# Side-chain substitutions in a minibinder against a bacterial PTS EIIB type-4 domain-containing protein

A surface that mixes aliphatic groups with flexible, positively charged side chains poses a particular chemical problem: a binder has to cover the nonpolar parts while leaving the charges solvated or paired. The site studied here, on a bacterial PTS EIIB type-4 domain-containing protein, was a surface of this kind, and its partner was a minibinder of 72 residues. Every structure and binding effect described below was predicted by computation rather than measured.

Target sequence: MIEATRVDYRLLHGQVAVSWTSVLGADCLLLVSDTVKDDPLRMNALKLAKPAGVKVVVKNTKEAVEALKSGVTDKYKLFIICENLEIAKVIMEATGEKELNIGNTPYREGTKQYGKSAHLLPQEEQLVREMMESGKNLFIQMVPTEKKIKCEGLF

Starting binder: MKKEKLSREQLISVIEYAMKDSYINIKGKRYLVSNILEKRNKTEEYKDAFEEMLKIYFKRFEEAQNFFKLEL

Structure prediction before any mutation:
């Protein structure tokens, strides 16, 4: 069963990984990225960030959709972490999940900052609007102890 | 496979990239990783903490060897 879906461009890092995994009670983390497997620094960082006693699986977007639709992940308390909003939209459509945590997106030229951890381009703001128009609840929250910032009405 | 060892320099780079905002327990004390990295040459305590941190992270890397073996 899917416990949560999150956007985090670092996928899995530091205490953020441990705190969310613990609060959600997840036993399996599905990391979705089309580029991370080709980046040894990022892959090694994921290995160091892995929470103890939790499976971590890295898939590209197509592989992740296939796995989620096949039911192979149904036996897990699954936490899904998407590298970006484009991937997250695909995953949210494939799973029918209703909530998305915009946890951590990087500063880039042309981004606007929302809360402490979300930097969004205009086209990313549009992705958020489209998901909300389809009935999804999107919120910004870096760590579990922070107050959620709902995206409804934010831009 | 025995080929996935990080060099000491590679491990330091990964720690700097990914672990600076983390805490680590070394010999009963809690440290912020960025402080260990910054102060590693300033006192005998921090020199020791740096070496112990590297040992801990090398071990974590080795233990994560099955990290990506979940199959459909």
């Amino acid at each position: 069963m899917i416990e949560a879906t999150r956007v985090d461009y670092r996928l899995l890092h530091g205490q953020v990984a441990v705190s969310w995994t613990s609060v959600l009670g997840a036993d399996c983390l599905l990391l979705v990225s089309d580029t991370v497997k080709d980046d040894p620094l990022r892959m090694n960082a994921l290995k160091l960030a892995k929470p103890a006693g939790v499976k971590v699986v890295v898939k590209n977007t197509k592989e992740a959709v296939e796995a989620l639709k096949s039911g192979v992940t149904d036996k897990y308390k699954l936490f899904i972490i998407c590298e970006n909003l484009e991937i997250a939209k695909v995953i949210m459509e494939a799973t029918g999940e209703k909530e998305l945590n915009i946890g951590n997106t990087p500063y880039r030229e042309g981004t606007k900052q929302y809360g402490k951890s979300a930097h969004l381009l205009p086209q990313e703001e549009q992705l958020v609007r489209e998901m909300m128009e389809s009935g999804k609840n999107l919120f910004i929250q870096m760590v579990p102890t922070e107050k959620k910032i709902k995206c409804e009405g934010l831009f | 496979m025995k080929k996935e060892k990080l060099s000491r320099e590679q491990l330091i780079s990964v720690i700097e990239y990914a672990m600076k905002d983390s805490y680590i327990n070394i010999k009963g004390k809690r440290y912020l990783v960025s402080n260990i990295l910054e102060k590693r040459n300033k006192t005998e305590e921090y020199k020791d903490a740096f070496e112990e941190m590297l040992k801990i992270y090398f071990k974590r890397f080795e233990e994560a060897q099955n990290f990506f073996k979940l199959e459909l």

In the starting model, Val14, Tyr17, Ala18 and Met19 of binder helix 1, with Tyr57 and Phe61 of helix 3, lay against the target's helical stretch from Leu41 to Ala49. The binder's C-terminal loop added contacts through Ala64, Phe67, Phe68 and Leu72. Each mutant was made from the best design so far, called the incumbent, and compared with it.

## 1. E4Y+M19H

E4Y+M19H was predicted to disfavor binding strongly. Binder Glu4, in a loop, had only grazed target Lys47, while Met19 in helix 1 had rested on target Leu48. The mutant could not be placed reliably on the target. A polar imidazole may be a poorer partner for leucine than methionine is, but the effects of the two mutations were not separated.

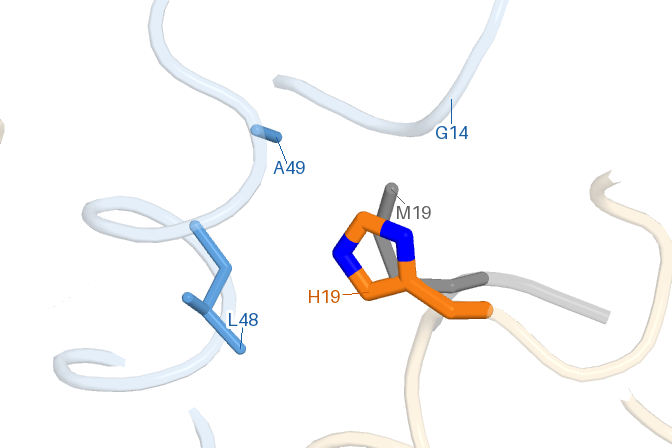
M19H is shown with target Gly14, Leu48 and Ala49, with the old side chain in gray, the new one in orange and the target residues in blue. In every panel, a dashed line is a polar contact in that particular model; only those that persist from model to model count as bonds in the text.

## 2. A18S

Mutant A18S was computed to roughly preserve affinity, and the incumbent was retained. Like the alanine it replaced in helix 1, binder Ser18 lay against target Ala45 and made a backbone hydrogen bond to target Arg10. Elsewhere, binder Phe68 gained contact with target Lys50. Serine adds only a hydroxyl, and was apparently small enough for the same space.

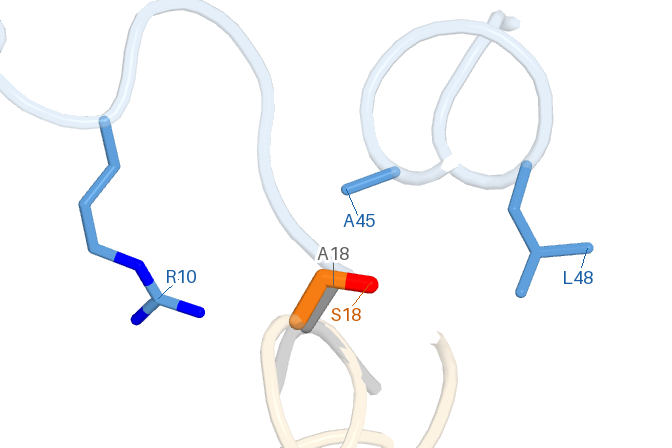
A18S is shown with target Arg10, Ala45 and Leu48.

## 3. V14W

Introduced into this binder, V14W was a large setback for predicted binding. Val14, in binder helix 1, had nestled among target Leu41, Asn44, Ala45 and Leu48, and with tryptophan no dependable model of the complex emerged. A compact valine suits a hollow between helical turns, and the much larger indole probably held the two helices apart.

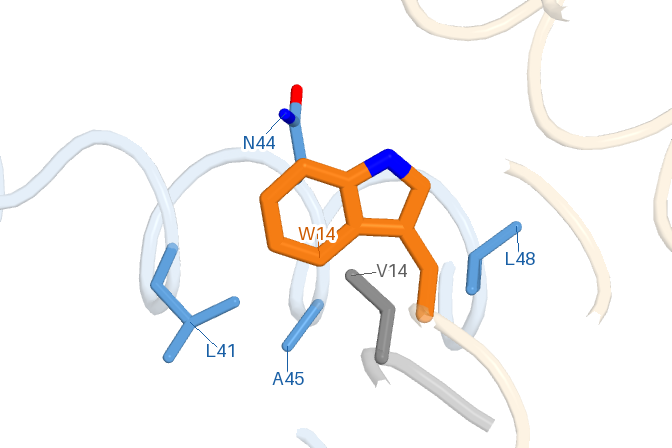
V14W is shown among target Leu41, Asn44, Ala45 and Leu48.

## 4. Y17M+A18M

With Y17M+A18M in place, the target was predicted to be engaged far less well than by the incumbent. In binder helix 1, Tyr17 had covered target Leu41, Arg42 and Ala45, Ala18 had touched the same Ala45, and both had made backbone hydrogen bonds to target Arg10. The mutant's position on the target was uncertain. Either the loss of a broad aromatic face or the added bulk beside it could have been responsible.

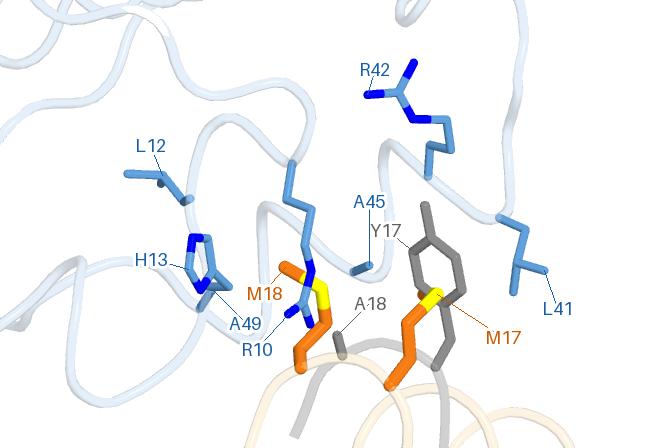
Y17M+A18M is shown with target residues including Arg10, Leu41, Arg42 and Ala45.

## 5. A18L+F68K

According to the prediction, the A18L+F68K mutant bound far worse than the incumbent. Binder Ala18 had faced target Ala45, and Phe68, in the binder's C-terminal loop, had contacted target Met43, Leu46, Lys47 and Val58. No trustworthy arrangement was found for the new side chains. Leucine may have crowded helix 1 away from the target, and lysine brought a positive charge toward an already basic region, but their contributions could not be told apart.

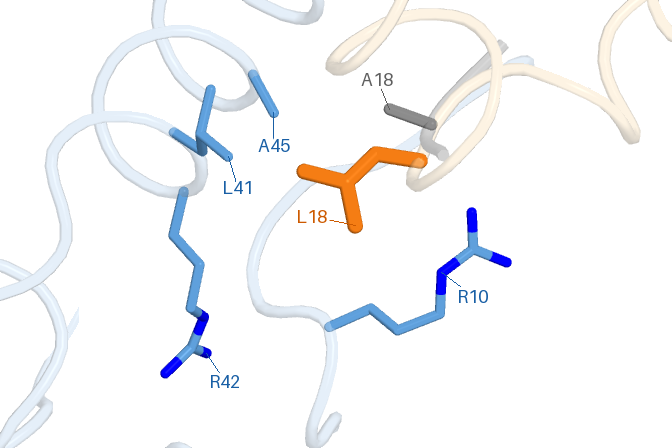
A18L is shown with target Arg10, Leu41, Arg42 and Ala45.

## 6. A18M

For A18M alone, the computed verdict was binding much weakened relative to the incumbent. The close fit of binder Ala18 against target Ala45 gave way to a complex with no well-defined geometry. This mutation was therefore sufficient for a loss like that of mutant 4, leaving the effect of Y17M unknown. The binder backbone probably ran too near the target here to admit a long side chain.

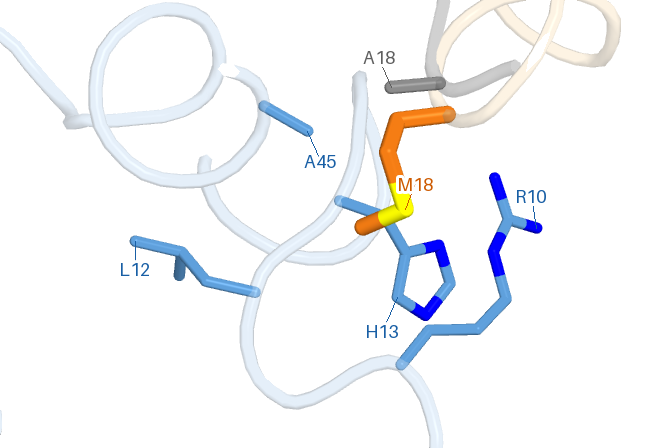
A18M is shown with target Arg10, Leu12, His13 and Ala45.

## 7. S22A+F68V

S22A+F68V, in two loops of the binder, was predicted to disfavor binding. Binder Ser22 had brushed target Gly14 and Gln15, whereas Ala22 made no lasting contact. Binder Val68 still reached target Lys47 but, unlike phenylalanine, missed target Met43, Leu46 and Val58. Binder Met19 gained contact with target Gly14. The cost could have come from the missing serine hydroxyl or from the way a β-branched valine shaped its loop, and the pair did not reveal which.

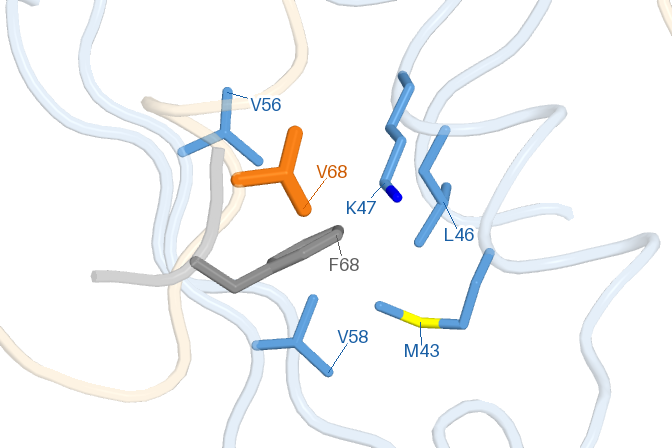
F68V is shown with target Met43, Leu46, Lys47, Val56 and Val58.

## 8. A64W

Mutant A64W was computed to lower affinity. Ala64, in the binder's C-terminal loop, had touched only target Lys47. Tryptophan kept that contact and extended to target Leu46, Lys50 and Val56, while binder Gln65 also came to rest on target Lys47. These contacts did not explain the loss, and they showed that a wider footprint need not make a better design.

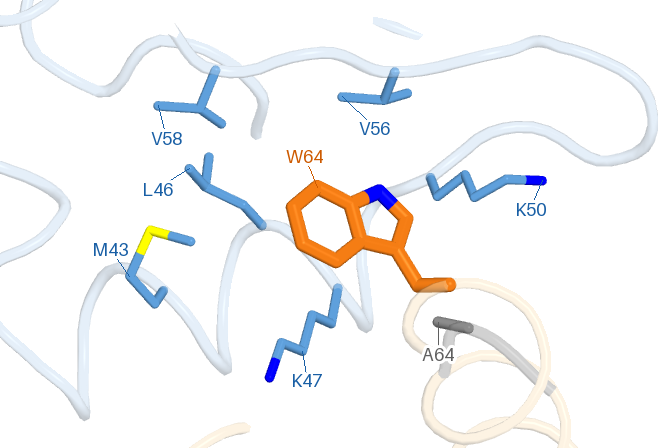
A64W is shown with target residues including Leu46, Lys47, Lys50 and Val56.

## 9. M19V

Introduced into binder helix 1, M19V was a setback for predicted binding. Valine lay against target Leu48 just as methionine had, so no lost partner accounted for the result. Valine is shorter and less favorable in a helix, and it may have covered the leucine less fully or weakened the local fold.

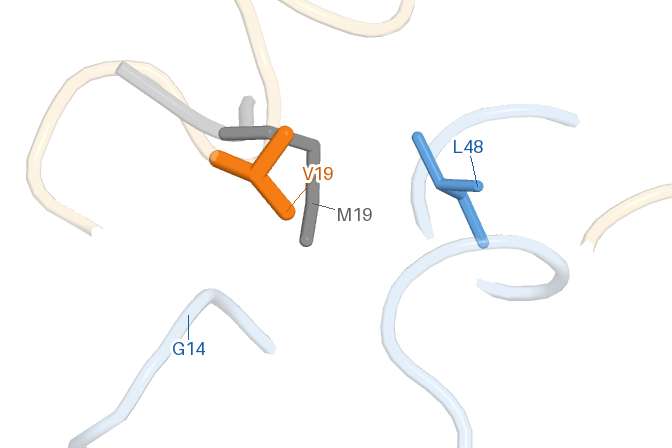
M19V is shown with target Gly14 and Leu48.

## 10. A18Q

With A18Q in place, modelled engagement of the target was far poorer than with the incumbent. Binder Ala18 had sat against target Ala45 with its backbone bonded to target Arg10, but the glutamine mutant had no credible docking position. A long polar side chain thus fared like a long nonpolar one. Since serine had been tolerated, size was the likely constraint.

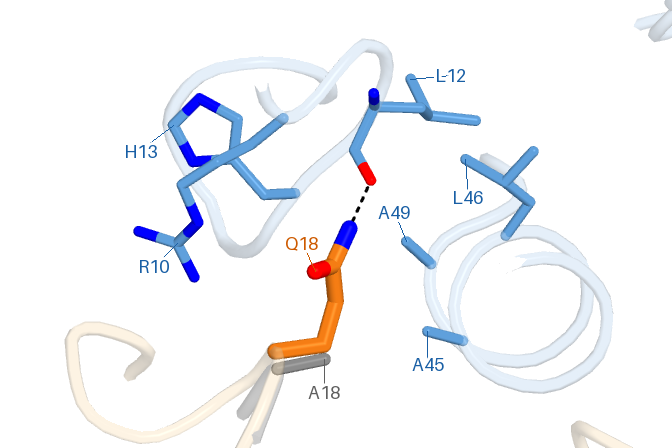
A18Q is shown with target residues including Arg10, His13, Ala45 and Ala49.

## 11. V14K

The prediction had the V14K mutant binding far worse than the incumbent. Binder Val14 had fitted among target Leu41, Asn44, Ala45 and Leu48, whereas the lysine complex was too uncertain for contacts to be assigned. Lysine is long, and its charge is costly to remove from water. Together with V14W, this suggested a position that needed a side chain both compact and nonpolar.

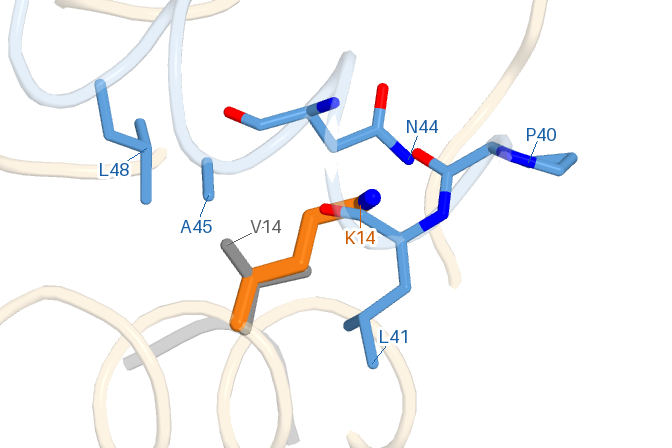
V14K is shown with target Pro40, Leu41, Asn44, Ala45 and Leu48, with the mutant superimposed on the earlier design's pose.

## 12. L6Q

For L6Q, the computed call was weaker binding than the incumbent's. Leu6, in a binder loop, had made only glancing contact with target Asn44, and Gln6 had no persistent partner on the target. Binder Phe68 gained contact with target Lys50. Such small changes offered little explanation, although the leucine may have helped to support the binder's own fold.

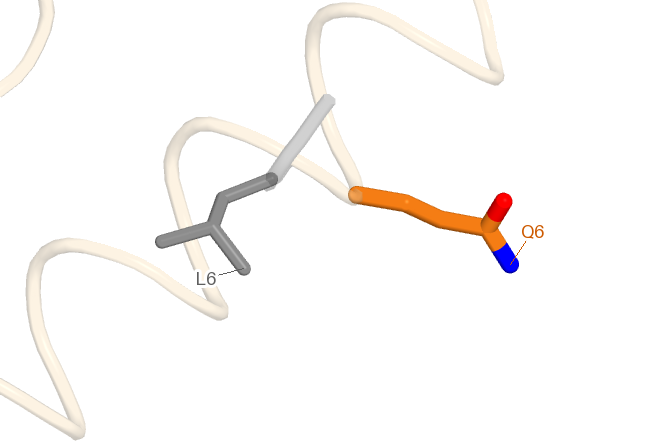
L6Q is shown with the old binder superimposed on the new pose and no target residue near enough to be drawn.

## 13. L11F+M19F

L11F+M19F, within binder helix 1, was predicted to favor binding strongly, and this mutant became the incumbent. Binder Leu11 had skimmed target Leu48, and Phe11 made no stable target contact. Binder Phe19 kept methionine's contact with target Leu48 and added target Gly14 and Ala49. In helix 3, binder Arg60 gained hydrogen bonds to the backbone of target Leu48, Ala49 and Lys50.

A flat, nonpolar ring can lie close against residues as small as glycine and alanine, and it may have settled the binder so that Arg60 could reach the target backbone. The contacts pointed toward Phe19, but neither mutation was tested alone, and Phe11 could have contributed through the binder's fold.

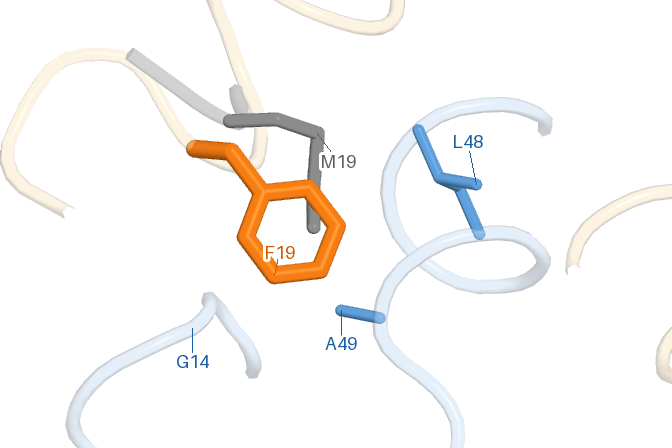
M19F is shown with target Gly14, Leu48 and Ala49.

## 14. A18G+F19Y

Mutant A18G+F19Y was computed to lower affinity sharply relative to the new incumbent. In that design, binder Ala18 had touched target Ala45 and shared a backbone-to-backbone hydrogen bond with target Gly14. Glycine kept the bond but lost the packing. Binder Tyr19 retained the ring contacts with target Gly14, Leu48 and Ala49 and formed a hydrogen bond to the backbone of that leucine, while binder Arg60 lost its bonds to the target backbone.

The tyrosine hydroxyl may have competed with the arginine, and glycine may have loosened the helix as well as removing a methyl group. Neither effect was isolated.

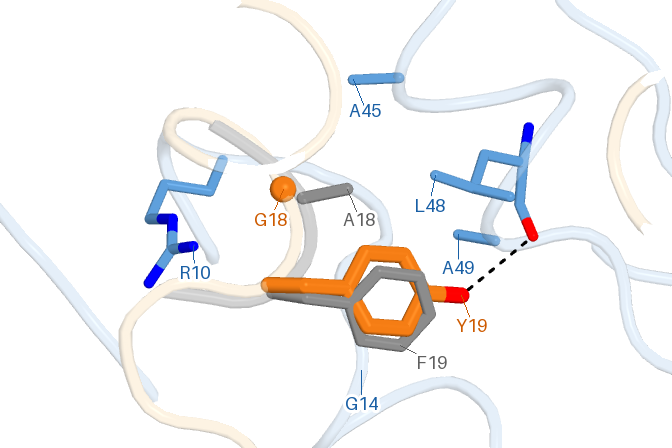
A18G+F19Y is shown with target Arg10, Gly14, Ala45, Leu48 and Ala49.

## 15. F19K+L72N

Introduced together, F19K+L72N were a major setback for predicted binding. Binder Lys19 still touched target Leu48 but gave up the ring's contacts with target Gly14 and Ala49. At the binder's C terminus, Leu72 had lain against target Val57, Lys59 and Val72, whereas Asn72 found no regular partner. Binder Arg60 lost its packing against target Leu48 and its hydrogen bonds to the backbone of target Leu48 and Ala49, while binder Ala18 gained contact with that leucine. Both mutations put polar groups in place of nonpolar ones, so either could have contributed.

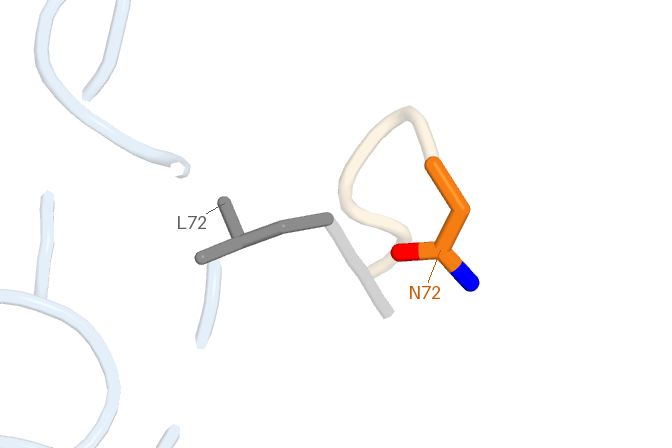
L72N is shown with the old binder overlaid on the new pose and no target residue close enough to appear.

## 16. F68A

With F68A in place, the target was predicted to be engaged better than by the incumbent, and the mutation was carried forward. Binder Phe68 had contacted target Met43, Lys47, Lys50 and Val56, whereas Ala68 only grazed target Lys37 and Met43. The contacts at this position therefore did not explain the gain.

In the resulting model, neighboring binder Phe67 lay against target Leu46, Lys47, Val56 and Val58, much of the patch that Phe68 had occupied at the start. Alanine may have let the loop settle more comfortably. The earlier valine and lysine substitutions were not direct comparisons, since each came with a second mutation and on a different incumbent.

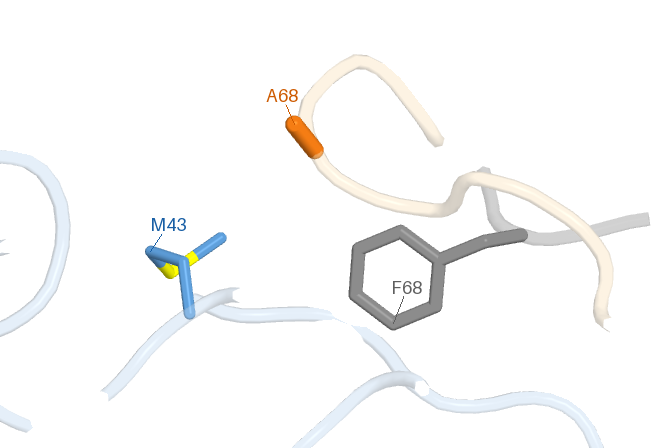
F68A is shown with target Met43, with the old binder superimposed on the new pose.

## 17. F19K

According to the prediction, the F19K mutant bound far worse than the incumbent. As in mutant 15, binder Lys19 kept contact with target Leu48 but not with Gly14 or Ala49. Binder Arg60 again lost its packing against target Leu48 and its bonds to the backbone of target Leu48 and Ala49. Binder Ala18 gained contact with that leucine, and binder Gln65 and Asn66 formed backbone hydrogen bonds to target Lys50, without making up the difference. F19K was thus damaging even without L72N, probably because a flexible, charged chain could not replace the ring's nonpolar face.

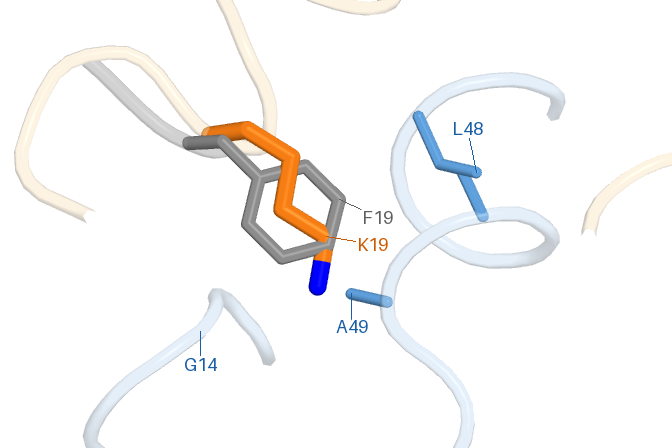
F19K is shown with target Gly14, Leu48 and Ala49.

## The best design and the preferences of the site

The best design of the series was mutant 16, which carried L11F+M19F+F68A. It was predicted to bind far better than the starting binder, and its interface was modelled with confidence.

Final binder: MKKEKLSREQFISVIEYAFKDSYINIKGKRYLVSNILEKRNKTEEYKDAFEEMLKIYFKRFEEAQNFAKLEL

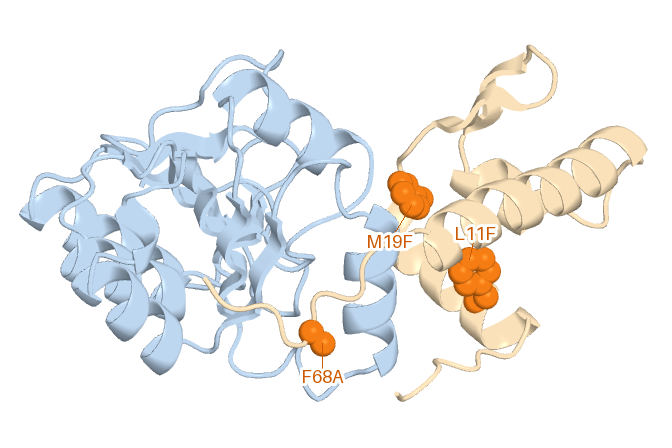
The whole final complex is shown with the target in pale blue, the binder in pale orange and the side chains that differ from the start as orange spheres.

The predictions favored a close, largely nonpolar fit between binder helix 1 and the target helix bearing Ala45 and Leu48. On the binder, this meant a compact valine at position 14, a small alanine or serine at 18, and phenylalanine at 19, the last obtained together with Phe11. Binder Tyr17, Tyr57 and Phe61 added aromatic packing against the same target helix, though none was varied alone.

Polar contacts surrounded this core in the final model. Binder Arg60 bonded to the target backbone from Leu48 to Lys50, and binder Asp21 and Glu71 formed salt bridges with target Arg10 and Lys59, respectively. Their value was inferred from the models rather than from mutations at those positions. In the binder's C-terminal loop, the predictions preferred alanine to a large aromatic residue at positions 64 and 68, leaving Phe67 and Leu72 to cover the nonpolar target surface.

The changes to avoid in the binder, by these predictions, were bulk or a lysine at position 14, long side chains at 18, valine or lysine at 19, and glutamine in place of Leu6. Overall, the models favored small side chains where the helices met most closely, a nonpolar ring over target Gly14, Leu48 and Ala49, and an arginine able to reach the target backbone beside it.